Ribosome-binding factor A is a bacterial protein that helps the small ribosomal subunit mature. The site considered here spans a helix, the loop that follows it and the edge of a beta sheet.

Target sequence: MVTERILRVNQLLKKELSSILSREIVFPDNCLVSISRAEATPNLQQARIYITVFPADKKQEVIASLQRRVYNIQQQLNKRLKMRPVPRIEIRADEGELKAQRIREILDSL

Starting nanobody sequence: EVQLQASGGGFVQPGGSLRLSCAASGYTSSIKAIGWFRQAPGKEREFVSAIYWSRGDTTYYADSVKGRFTISRDNSKNTVYLQMNSLRAEDTATYYCAPLGRGFFDPDSEDDDYWGQGTQVTVSS

A model of the two together, with the target as the first chain:
């Protein structure tokens, strides 16, 4: 179940991470990247950040690149957010029809 | 600094066609990709199509428009086109073109200078 508090946190995470990625990350040539959604856990300790990548065959390359930079992205997010705790982010590919499966995995990790 | 101007909108019946233009001026050599987005009243802005041309033209389409819309670029001009065929009422929206500088885009951005005025497409009988 997603509360109004969690929905607001998800929106804030998407907004701030979009700003960070747009300014700090240079993506490979011929790739277009966006954040499709953020999903924080109910206890706000973790958040999964779903990334859309065009073309699809570049998806794993882009995700791996973002994962290698996740510490720096997290530090930038921590500086921007006033909330505490700041959720620990985990970068994931947005697979579309697999959203229900991803939601179940997030729930299991709580 | 680059400026993009979207144009070519209008009224069309279902099944009809329109061609939108995105003309670039200013410092156009910094642009490596242009995207088309649309926003219907009361809905969020959504991605439609993009073209990336730093090493030849690569095109991208949202699933909702694949097979009906074609994005292209004139090699000799600073203009990107969106050919929209088989138009449906659900395609009614304001259409925007925007630069996709670092390969990242955010359809939820509220920067009015980034989006410009757009061009209205209305599909109705």
């Amino acid at each position: 179940m997603v509360t109004e508090r969690i929905l607001r946190v998800n929106q804030l995470l998407k907004k701030e991470l979009s700003s960070i990625l747009s300014r700090e990350i240079v993506f490979p040539d011929n790739c277009l990247v966006s954040i499709s959604r953020a999903e924080a856990t109910p206890n706000l300790q973790q958040a999964r950040i779903y990334i859309t990548v065009f073309p699809a065959d570049k998806k794993q390359e882009v995700i791996a690149s973002l994962q290698r930079r996740v510490y720096n992205i997290q530090q930038q997010l921590n500086k921007r957010l006033k909330m505490r705790p700041v959720p620990r982010i985990e970068i994931r590919a947005d697979e579309g029809e697999l959203k229900a499966q991803r939601i179940r995995e997030i729930l299991d990790s709580l | 600094e680059v400026q993009l101007q979207a144009s070519g909108g209008g009224f069309v019946q279902p099944g009809g066609s329109l061609r939108l233009s995105c003309a670039a001026s200013g410092y156009t050599s910094s642009i490596k990709a242009i995207g088309w987005f649309r926003q219907a009243p009361g809905k969020e802005r959504e991605f439609v199509s993009a073209i990336y041309w730093s090493r030849g033209d690569t095109t991208y389409y949202a699933d909702s428009v694949k097979g009906r819309f074609t994005i292209s670029r004139d090699n000799s001009k600073n203009t990107v086109y969106l050919q929209m065929n088989s138009l449906r009422a659900e395609d009614t929206a304001t259409y925007y073109c925007a630069p996709l500088g670092r390969g990242f885009f955010d359809p939820d951005s509220e920067d009015d200078d980034y989006w410009g005025q757009g061009t209205q497409v209305t599909v109705s009988s």

Residues are numbered sequentially along each chain, not by an antibody scheme. All structures and binding effects described here were computed, not measured in a laboratory.

The target's helix presented Lys14, Lys15, Ser18, Leu21 and Ser22, its loop Phe27, Asp29 and Asn30, and its sheet Leu32 to Ile35 and Phe54. The nanobody began with CDR3 against the helix and sheet, and CDR2 beside the loop. Each round mutated the best nanobody so far, called the template.

## Round 1: positions 52, 55, 101 and 109

Tyrosine 52 went to leucine, arginine 55 to glycine, and glycine 101 and serine 109 to asparagine. Tyr52 had hydrogen-bonded to target Asp29 and Arg55 had formed a salt bridge with it, while the others lacked steady contacts. The predicted direction of binding was upward, and this became the template.

Leu52, Gly55 and Asn101 only grazed the target, and Asn109 stayed clear. However, binder Ser54 gained a hydrogen bond to target Asp29, and binder Glu110 a salt bridge to target Lys15. These may have outweighed the losses, though no single mutation can be credited.

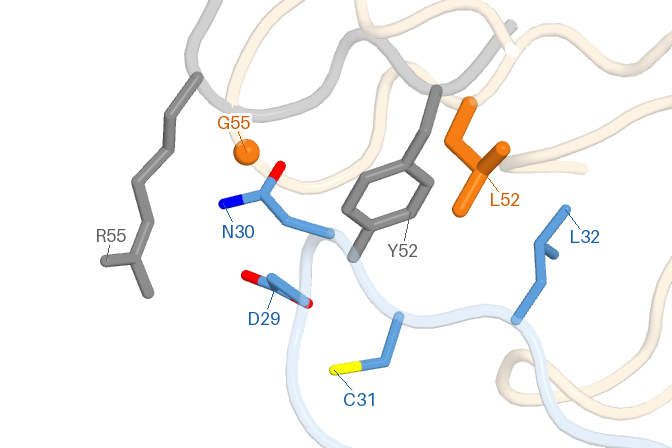
Tyrosine 52 to leucine and arginine 55 to glycine near target Asp29 to Leu32, with old side chains gray, new ones orange and target residues blue. In every panel, a dashed line is a polar contact in that particular model; the text goes by what most predictions agree on, which may be fewer bonds.

## Round 2: positions 55, 58 and 106

Glycine 55 went to lysine, threonine 58 to leucine and aspartate 106 to glutamine. The old residues had, respectively, brushed target Asp29, hydrogen-bonded to Asn30 and rested against Ser18. Relative to the template, the result was predicted to be a roughly equivalent binder, and it was not kept.

Lys55 formed a salt bridge with target Asp29, and Gln106 stayed against target Ser18. The hydrogen bonds from binder positions 54 and 58 disappeared, so gains and losses may have cancelled.

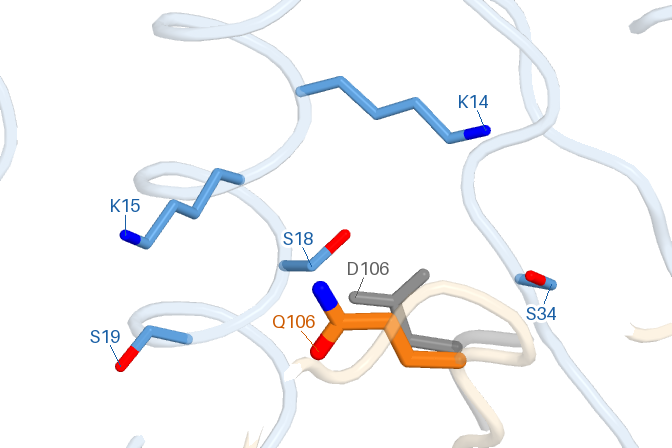
Aspartate 106 to glutamine near target Lys14, Ser18 and Ser34.

## Round 3: positions 54, 105, 106 and 108

Serine 54 went to histidine, phenylalanine 105 to asparagine, aspartate 106 to glutamine and aspartate 108 to tyrosine. Phe105 had lain along target Leu32 to Ser34, while Ser54, Asp106 and Asp108 had met target Asp29, Ser18 and Lys14. In the prediction, the set seemed strongly unfavorable to binding.

No reliable complex emerged. Losing an aromatic ring and the salt bridge to target Lys14 could both have contributed.

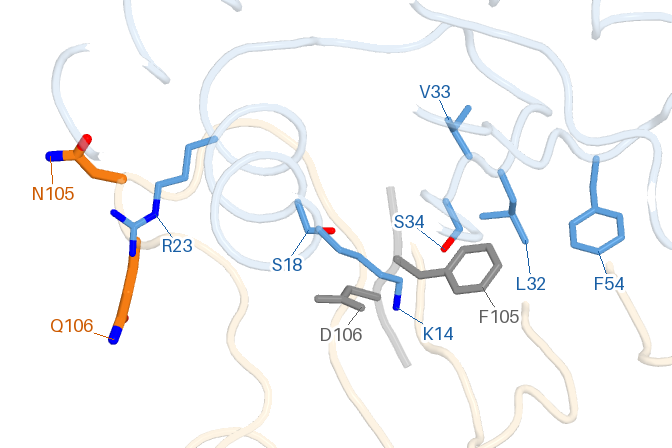
Phenylalanine 105 to asparagine and aspartate 106 to glutamine, overlaid on the earlier pose near target Ser18 and Leu32 to Ser34.

## Round 4: positions 32, 105 and 110

Lysine 32 and phenylalanine 105 went to tyrosine, and glutamate 110 to aspartate. Lys32 had lacked a steady partner, Phe105 had lined the target strand, and Glu110 had paired with target Lys15. Computed binding moved upward, and all three were carried forward.

Tyr105 kept the backbone hydrogen bonds and also reached target Phe54. Asp110 kept the salt bridge, and Tyr32 skimmed the loop. Binder Phe47 and Leu100 regained contacts with target Phe54 and Leu32 that round 1 had lost. Fuller coverage of this hydrophobic patch plausibly helped.

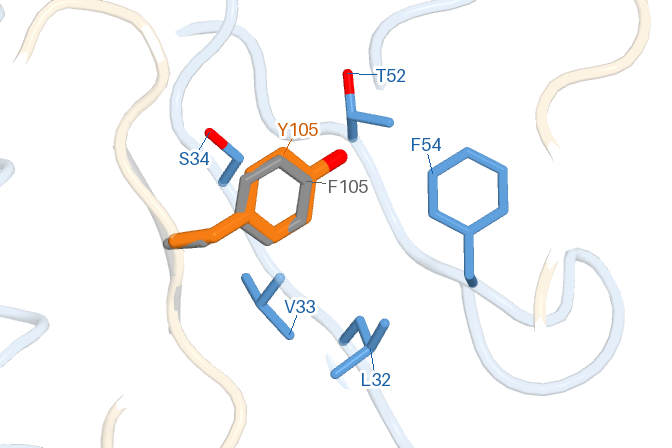
Phenylalanine 105 to tyrosine near target Leu32 to Ser34 and Phe54.

## Round 5: positions 32, 103 and 104

Tyrosine 32 went to serine, glycine 103 to tryptophan and phenylalanine 104 to threonine. Tyr32 had skimmed the loop, and Gly103 had shared a backbone hydrogen bond with target Val33. Phe104 had filled a pocket formed by target Ser18, Leu21, Ser22, Phe27 and Val33 to Ile35. The variant was predicted to be a far poorer binder than the template.

It could not be placed with confidence. Threonine was probably too small for the pocket, and tryptophan may have crowded the strand.

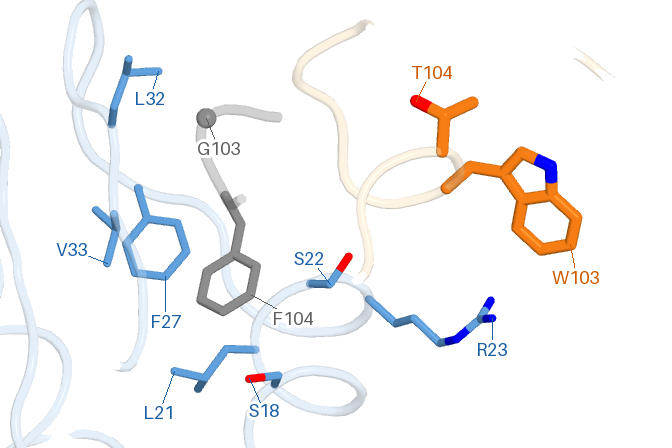
Phenylalanine 104 to threonine and glycine 103 to tryptophan, overlaid on the earlier pose near target Leu21, Phe27 and Val33.

## Round 6: position 103

Glycine 103, the backbone partner of target Val33, went to phenylalanine. Placed in the template, this appeared unfavorable to modelled binding.

The nanobody shifted. Phe103 took over the pocket, Phe104 lost target Ser18 and Leu21, and the backbone bond at position 103 vanished. The neighboring rings apparently competed for one site.

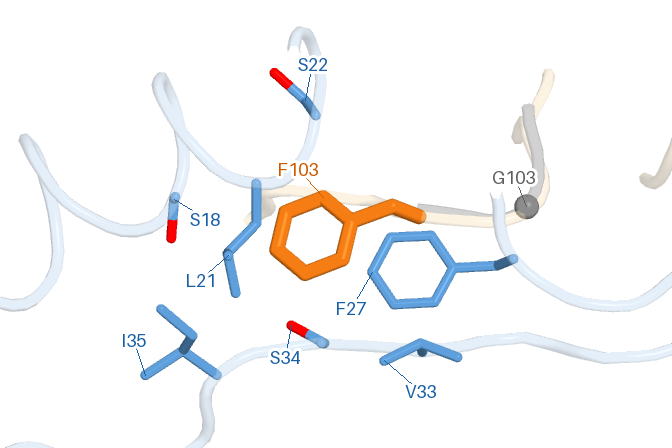
Glycine 103 to phenylalanine among target Leu21, Phe27, Val33 and Ile35.

## Round 7: positions 32, 54, 58 and 107

Tyrosine 32 went to arginine, serine 54 to threonine, threonine 58 to lysine and proline 107 to alanine. Tyr32 and Thr58 had lightly touched the target loop and Pro107 target Ser34, while Ser54 no longer had a steady partner. The predicted effect on binding was downward.

Thr54 gained a backbone hydrogen bond with target Asn30, but the other three made no lasting contact. Small losses may have added up.

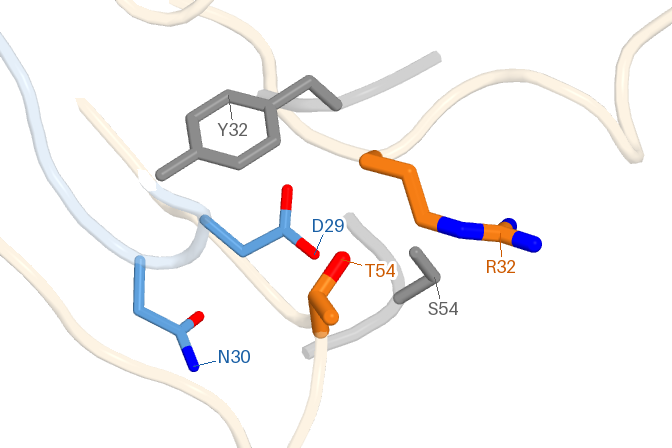
Tyrosine 32 to arginine and serine 54 to threonine near target Asp29 and Asn30, with the old binder overlaid on the new pose.

## Round 8: position 29

Serine 29, a CDR1 residue without steady target contact, went to glycine. This made a better predicted binder, which became the template.

Gly29 made no steady contact either, so contacts do not explain the gain. Glycine might have let CDR1 adopt a more suitable shape.

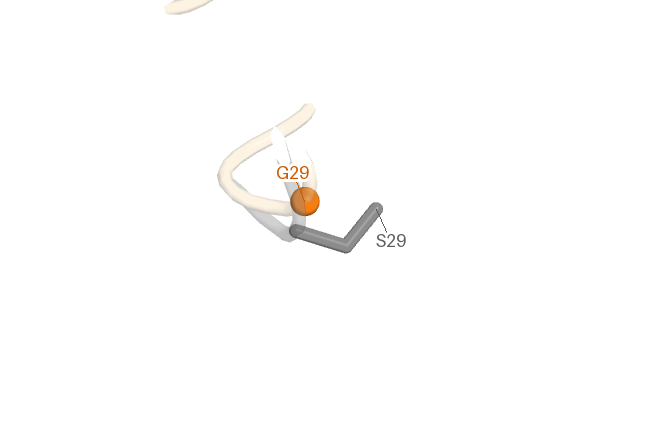
Serine 29 to glycine, with no target residue near enough to draw.

## Round 9: positions 104, 105, 107 and 108

Phenylalanine 104 and tyrosine 105 went to leucine, proline 107 to arginine and aspartate 108 to lysine. The rings had covered the pocket and strand, Pro107 had grazed target Ser34, and Asp108 had paired with target Lys14. The combination seemed highly unfavorable to computed binding.

No dependable arrangement was found. Leucine may be a poor substitute for broad, flat rings, and Lys108 could have repelled target Lys14.

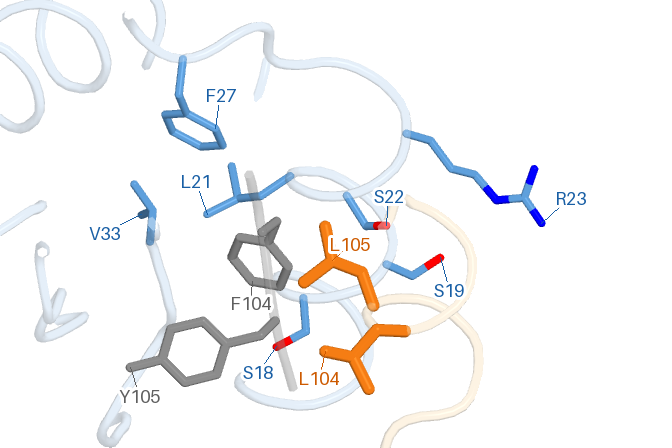
Phenylalanine 104 and tyrosine 105 to leucine, overlaid on the earlier pose near target Leu21, Phe27 and Val33.

## Round 10: position 32

Tyrosine 32, by now hydrogen-bonded to the backbone of target Cys31, went to tryptophan. Predicted binding went down.

Trp32 found no steady partner, and binder Phe47 lost target Phe54, although binder Arg102 gained a backbone bond to target Phe27. The larger ring, lacking a hydroxyl, probably suited the loop less well.

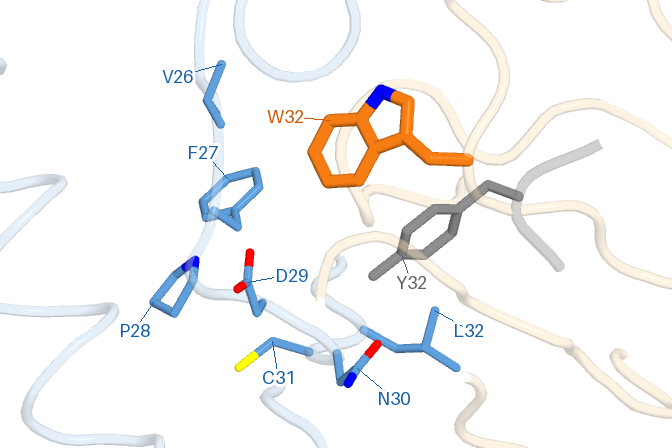
Tyrosine 32 to tryptophan beside target Val26 to Leu32.

## Round 11: position 106

Aspartate 106, now only brushing target Ser18 and Ser34, went to glycine. Relative to the template, this gave a much poorer predicted binder.

The complex became uncertain, which such light contacts do not explain. Glycine may have made CDR3 too flexible. The charge itself seemed dispensable, since glutamine was tolerated among the mutations of round 2.

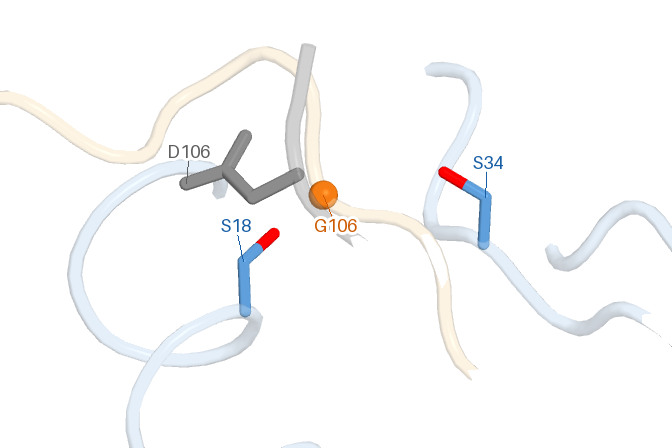
Aspartate 106 to glycine near target Ser18 and Ser34.

## Round 12: positions 32, 105, 106 and 108

Tyrosines 32 and 105 and aspartates 106 and 108 all went to leucine. Their target partners had included Cys31, the strand, Ser18 and Lys14, respectively. As modelled, the set appeared very unfavorable to binding.

No trustworthy placement resulted. Leucine side chains form neither hydrogen bonds nor salt bridges, so lost polar contacts may have compounded the loss of the rings.

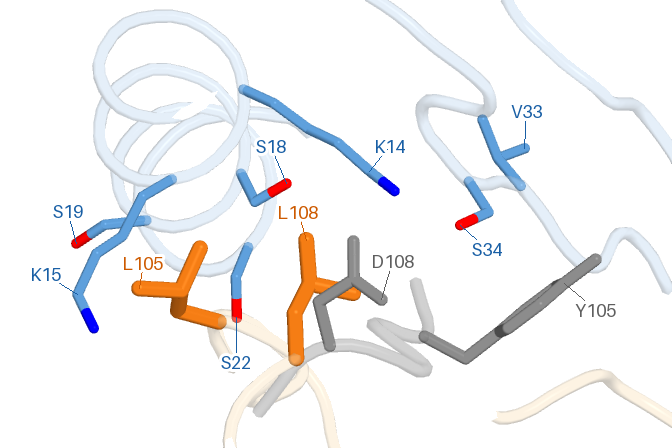
Tyrosine 105 and aspartate 108 to leucine, overlaid on the earlier pose near target Lys14, Val33 and Ser34.

## Round 13: positions 104, 106 and 107

Phenylalanine 104 went to glycine, and aspartate 106 and proline 107 to leucine. Phe104 had occupied the pocket, while the others had grazed target Ser34. The predicted direction of binding was steeply downward.

The bound structure was left unresolved. Glycine would leave the pocket empty, a likely cause, though the leucines could also have distorted CDR3.

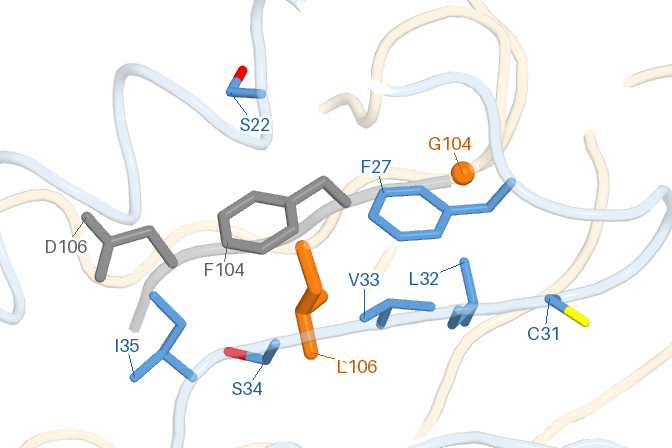
Phenylalanine 104 to glycine and aspartate 106 to leucine, overlaid on the earlier pose near target Phe27 and Val33 to Ile35.

## Round 14: position 32

Tyrosine 32, bonded to the backbone of target Cys31, went to arginine, this time alone. The result was computed to be a poorer binder than the template.

Arg32 formed a salt bridge with target Asp29 and hydrogen bonds to the backbone of target Phe27 and Pro28. Meanwhile, binder Phe47, Leu52 and Tyr60 lost packing against target Leu32, Asn30 and Pro55. The new polar contacts apparently did not repay that cost.

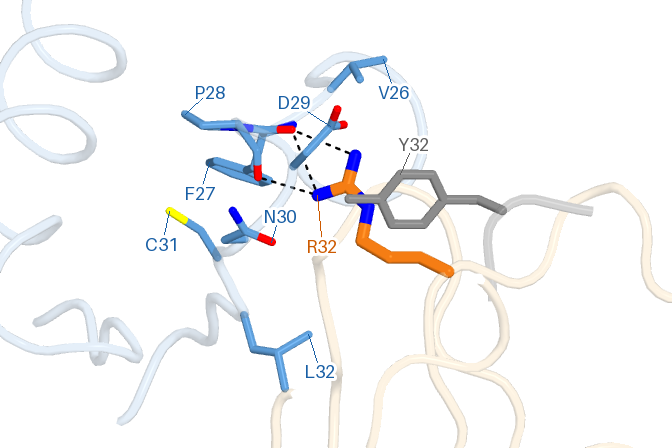
Tyrosine 32 to arginine beside target Phe27, Pro28, Asp29 and Cys31.

## Round 15: position 110

Aspartate 110, paired with target Lys15, went back to glutamate. This seemed inconsequential for predicted binding, and the template kept aspartate.

Glu110 made the same salt bridge, suggesting that either length of acidic side chain could reach the flexible lysine.

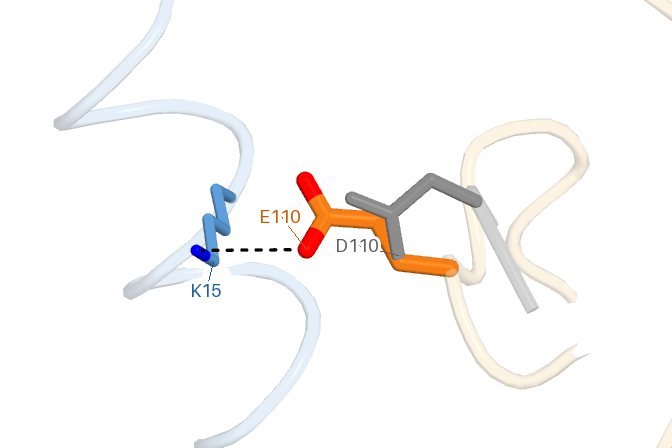
Aspartate 110 to glutamate beside target Lys15.

## Round 16: position 102

Arginine 102, hydrogen-bonded to the backbone of target Arg23, went to asparagine. Computed binding showed no clear movement, and arginine stayed.

Asn102 bonded instead to the backbone of target Ser22 and Ile25, while binder Leu100 lost its contact with target Leu32. One hydrogen-bond donor could apparently replace another at the helix end.

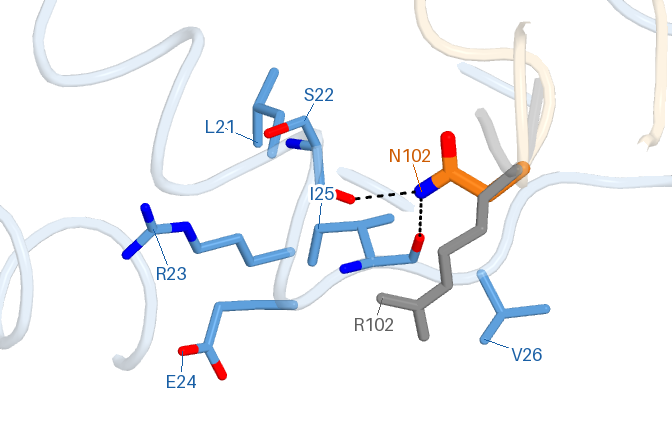
Arginine 102 to asparagine near target Ser22, Arg23 and Ile25.

## Round 17: position 100

Leucine 100, which rested against target Leu32, went to glutamine. Against the template, this made a far poorer binder in the prediction.

No convincing complex was obtained. A polar amide would suit this hydrophobic spot badly. Yet round 16 lost the same contact harmlessly, so Leu100 may also have supported the shape of CDR3.

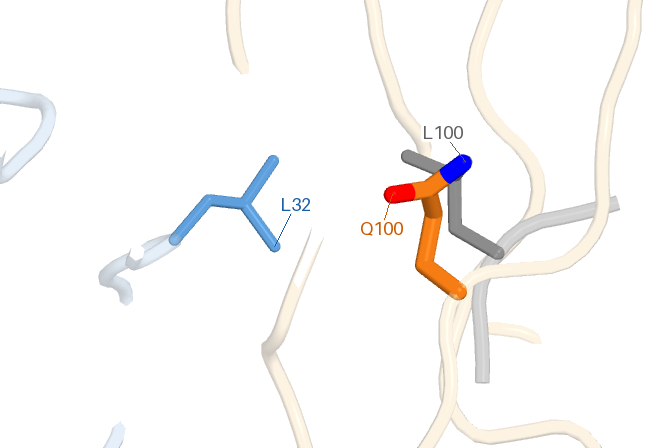
Leucine 100 to glutamine beside target Leu32.

## Round 18: position 52

Leucine 52, which lay against target Asn30, went to arginine. The mutation appeared favorable to predicted binding and joined the template.

Arg52 formed a salt bridge with target Asp29 and a hydrogen bond with Asn30, while contacts from binder Tyr32, Tyr60 and Arg102 rearranged. A long, positive donor probably matched this acidic, polar loop. Placement seemed to matter, because bridges from positions 55 and 32 had brought no net gain in rounds 2 and 14.

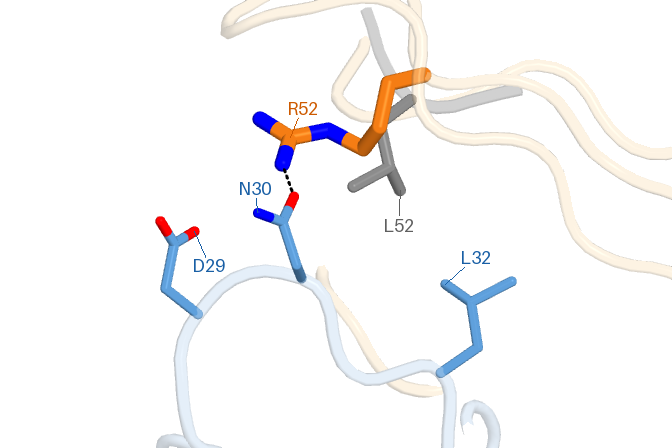
Leucine 52 to arginine near target Asp29, Asn30 and Leu32.

## Round 19: position 104

Phenylalanine 104, seated between the target's helix and strand, went to serine. Predicted binding fell sharply.

The nanobody had no well-defined position on the target. This single mutation isolated the importance of Phe104: small, polar serine presumably could not fill the largely hydrophobic pocket.

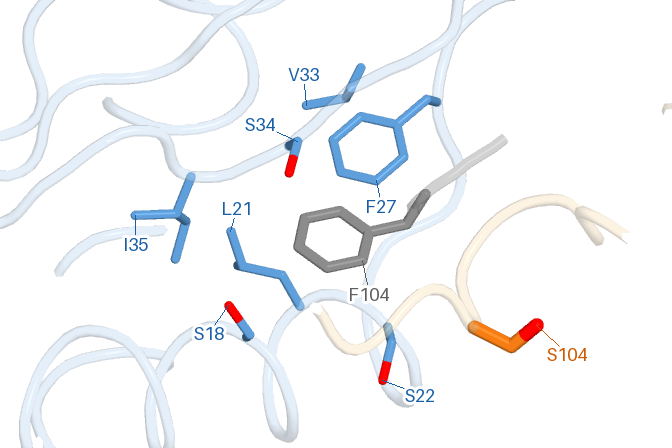
Phenylalanine 104 to serine, overlaid on the earlier pose among target Leu21, Phe27, Val33 and Ile35.

## What the predictions favored

The best design came from round 18 and was predicted to bind far better than the start. Its changed residues were Gly29, Tyr32, Arg52, Gly55, Asn101, Tyr105, Asn109 and Asp110.

Final sequence: EVQLQASGGGFVQPGGSLRLSCAASGYTGSIYAIGWFRQAPGKEREFVSAIRWSGGDTTYYADSVKGRFTISRDNSKNTVYLQMNSLRAEDTATYYCAPLNRGFYDPDNDDDDYWGQGTQVTVSS

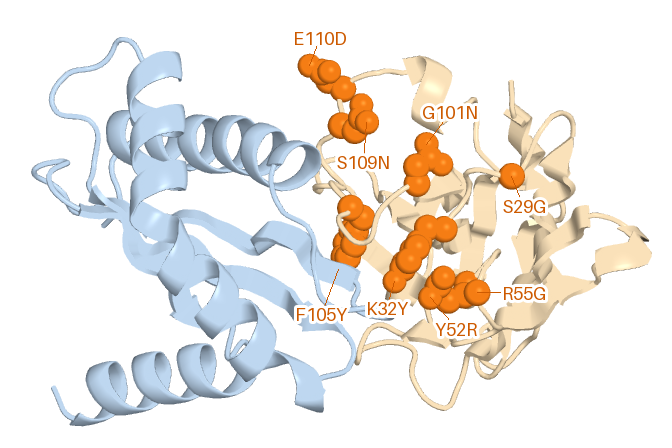
The whole final complex, with the target pale blue, the binder pale orange and side chains that differ from the start as orange spheres.

The predictions favored an interface centered on CDR3. Binder Phe104 filled the pocket between helix and sheet, Gly103 and an aromatic residue at 105 paired with the backbone of target Val33, and hydrophobic Leu100 met target Leu32. Framework Phe47 and Tyr60 covered target Leu32 and Phe54.

Around that core, the favored design offered acidic residues at 108 and 110 to target Lys14 and Lys15, arginine at 52 to target Asp29 and Asn30, tyrosine at 32 to the loop, and a hydrogen-bond donor at 102 to the helix end. The predictions argued against a small residue at binder position 104, bulk at 103, glycine at 106, a polar residue at 100, and tryptophan or arginine at 32.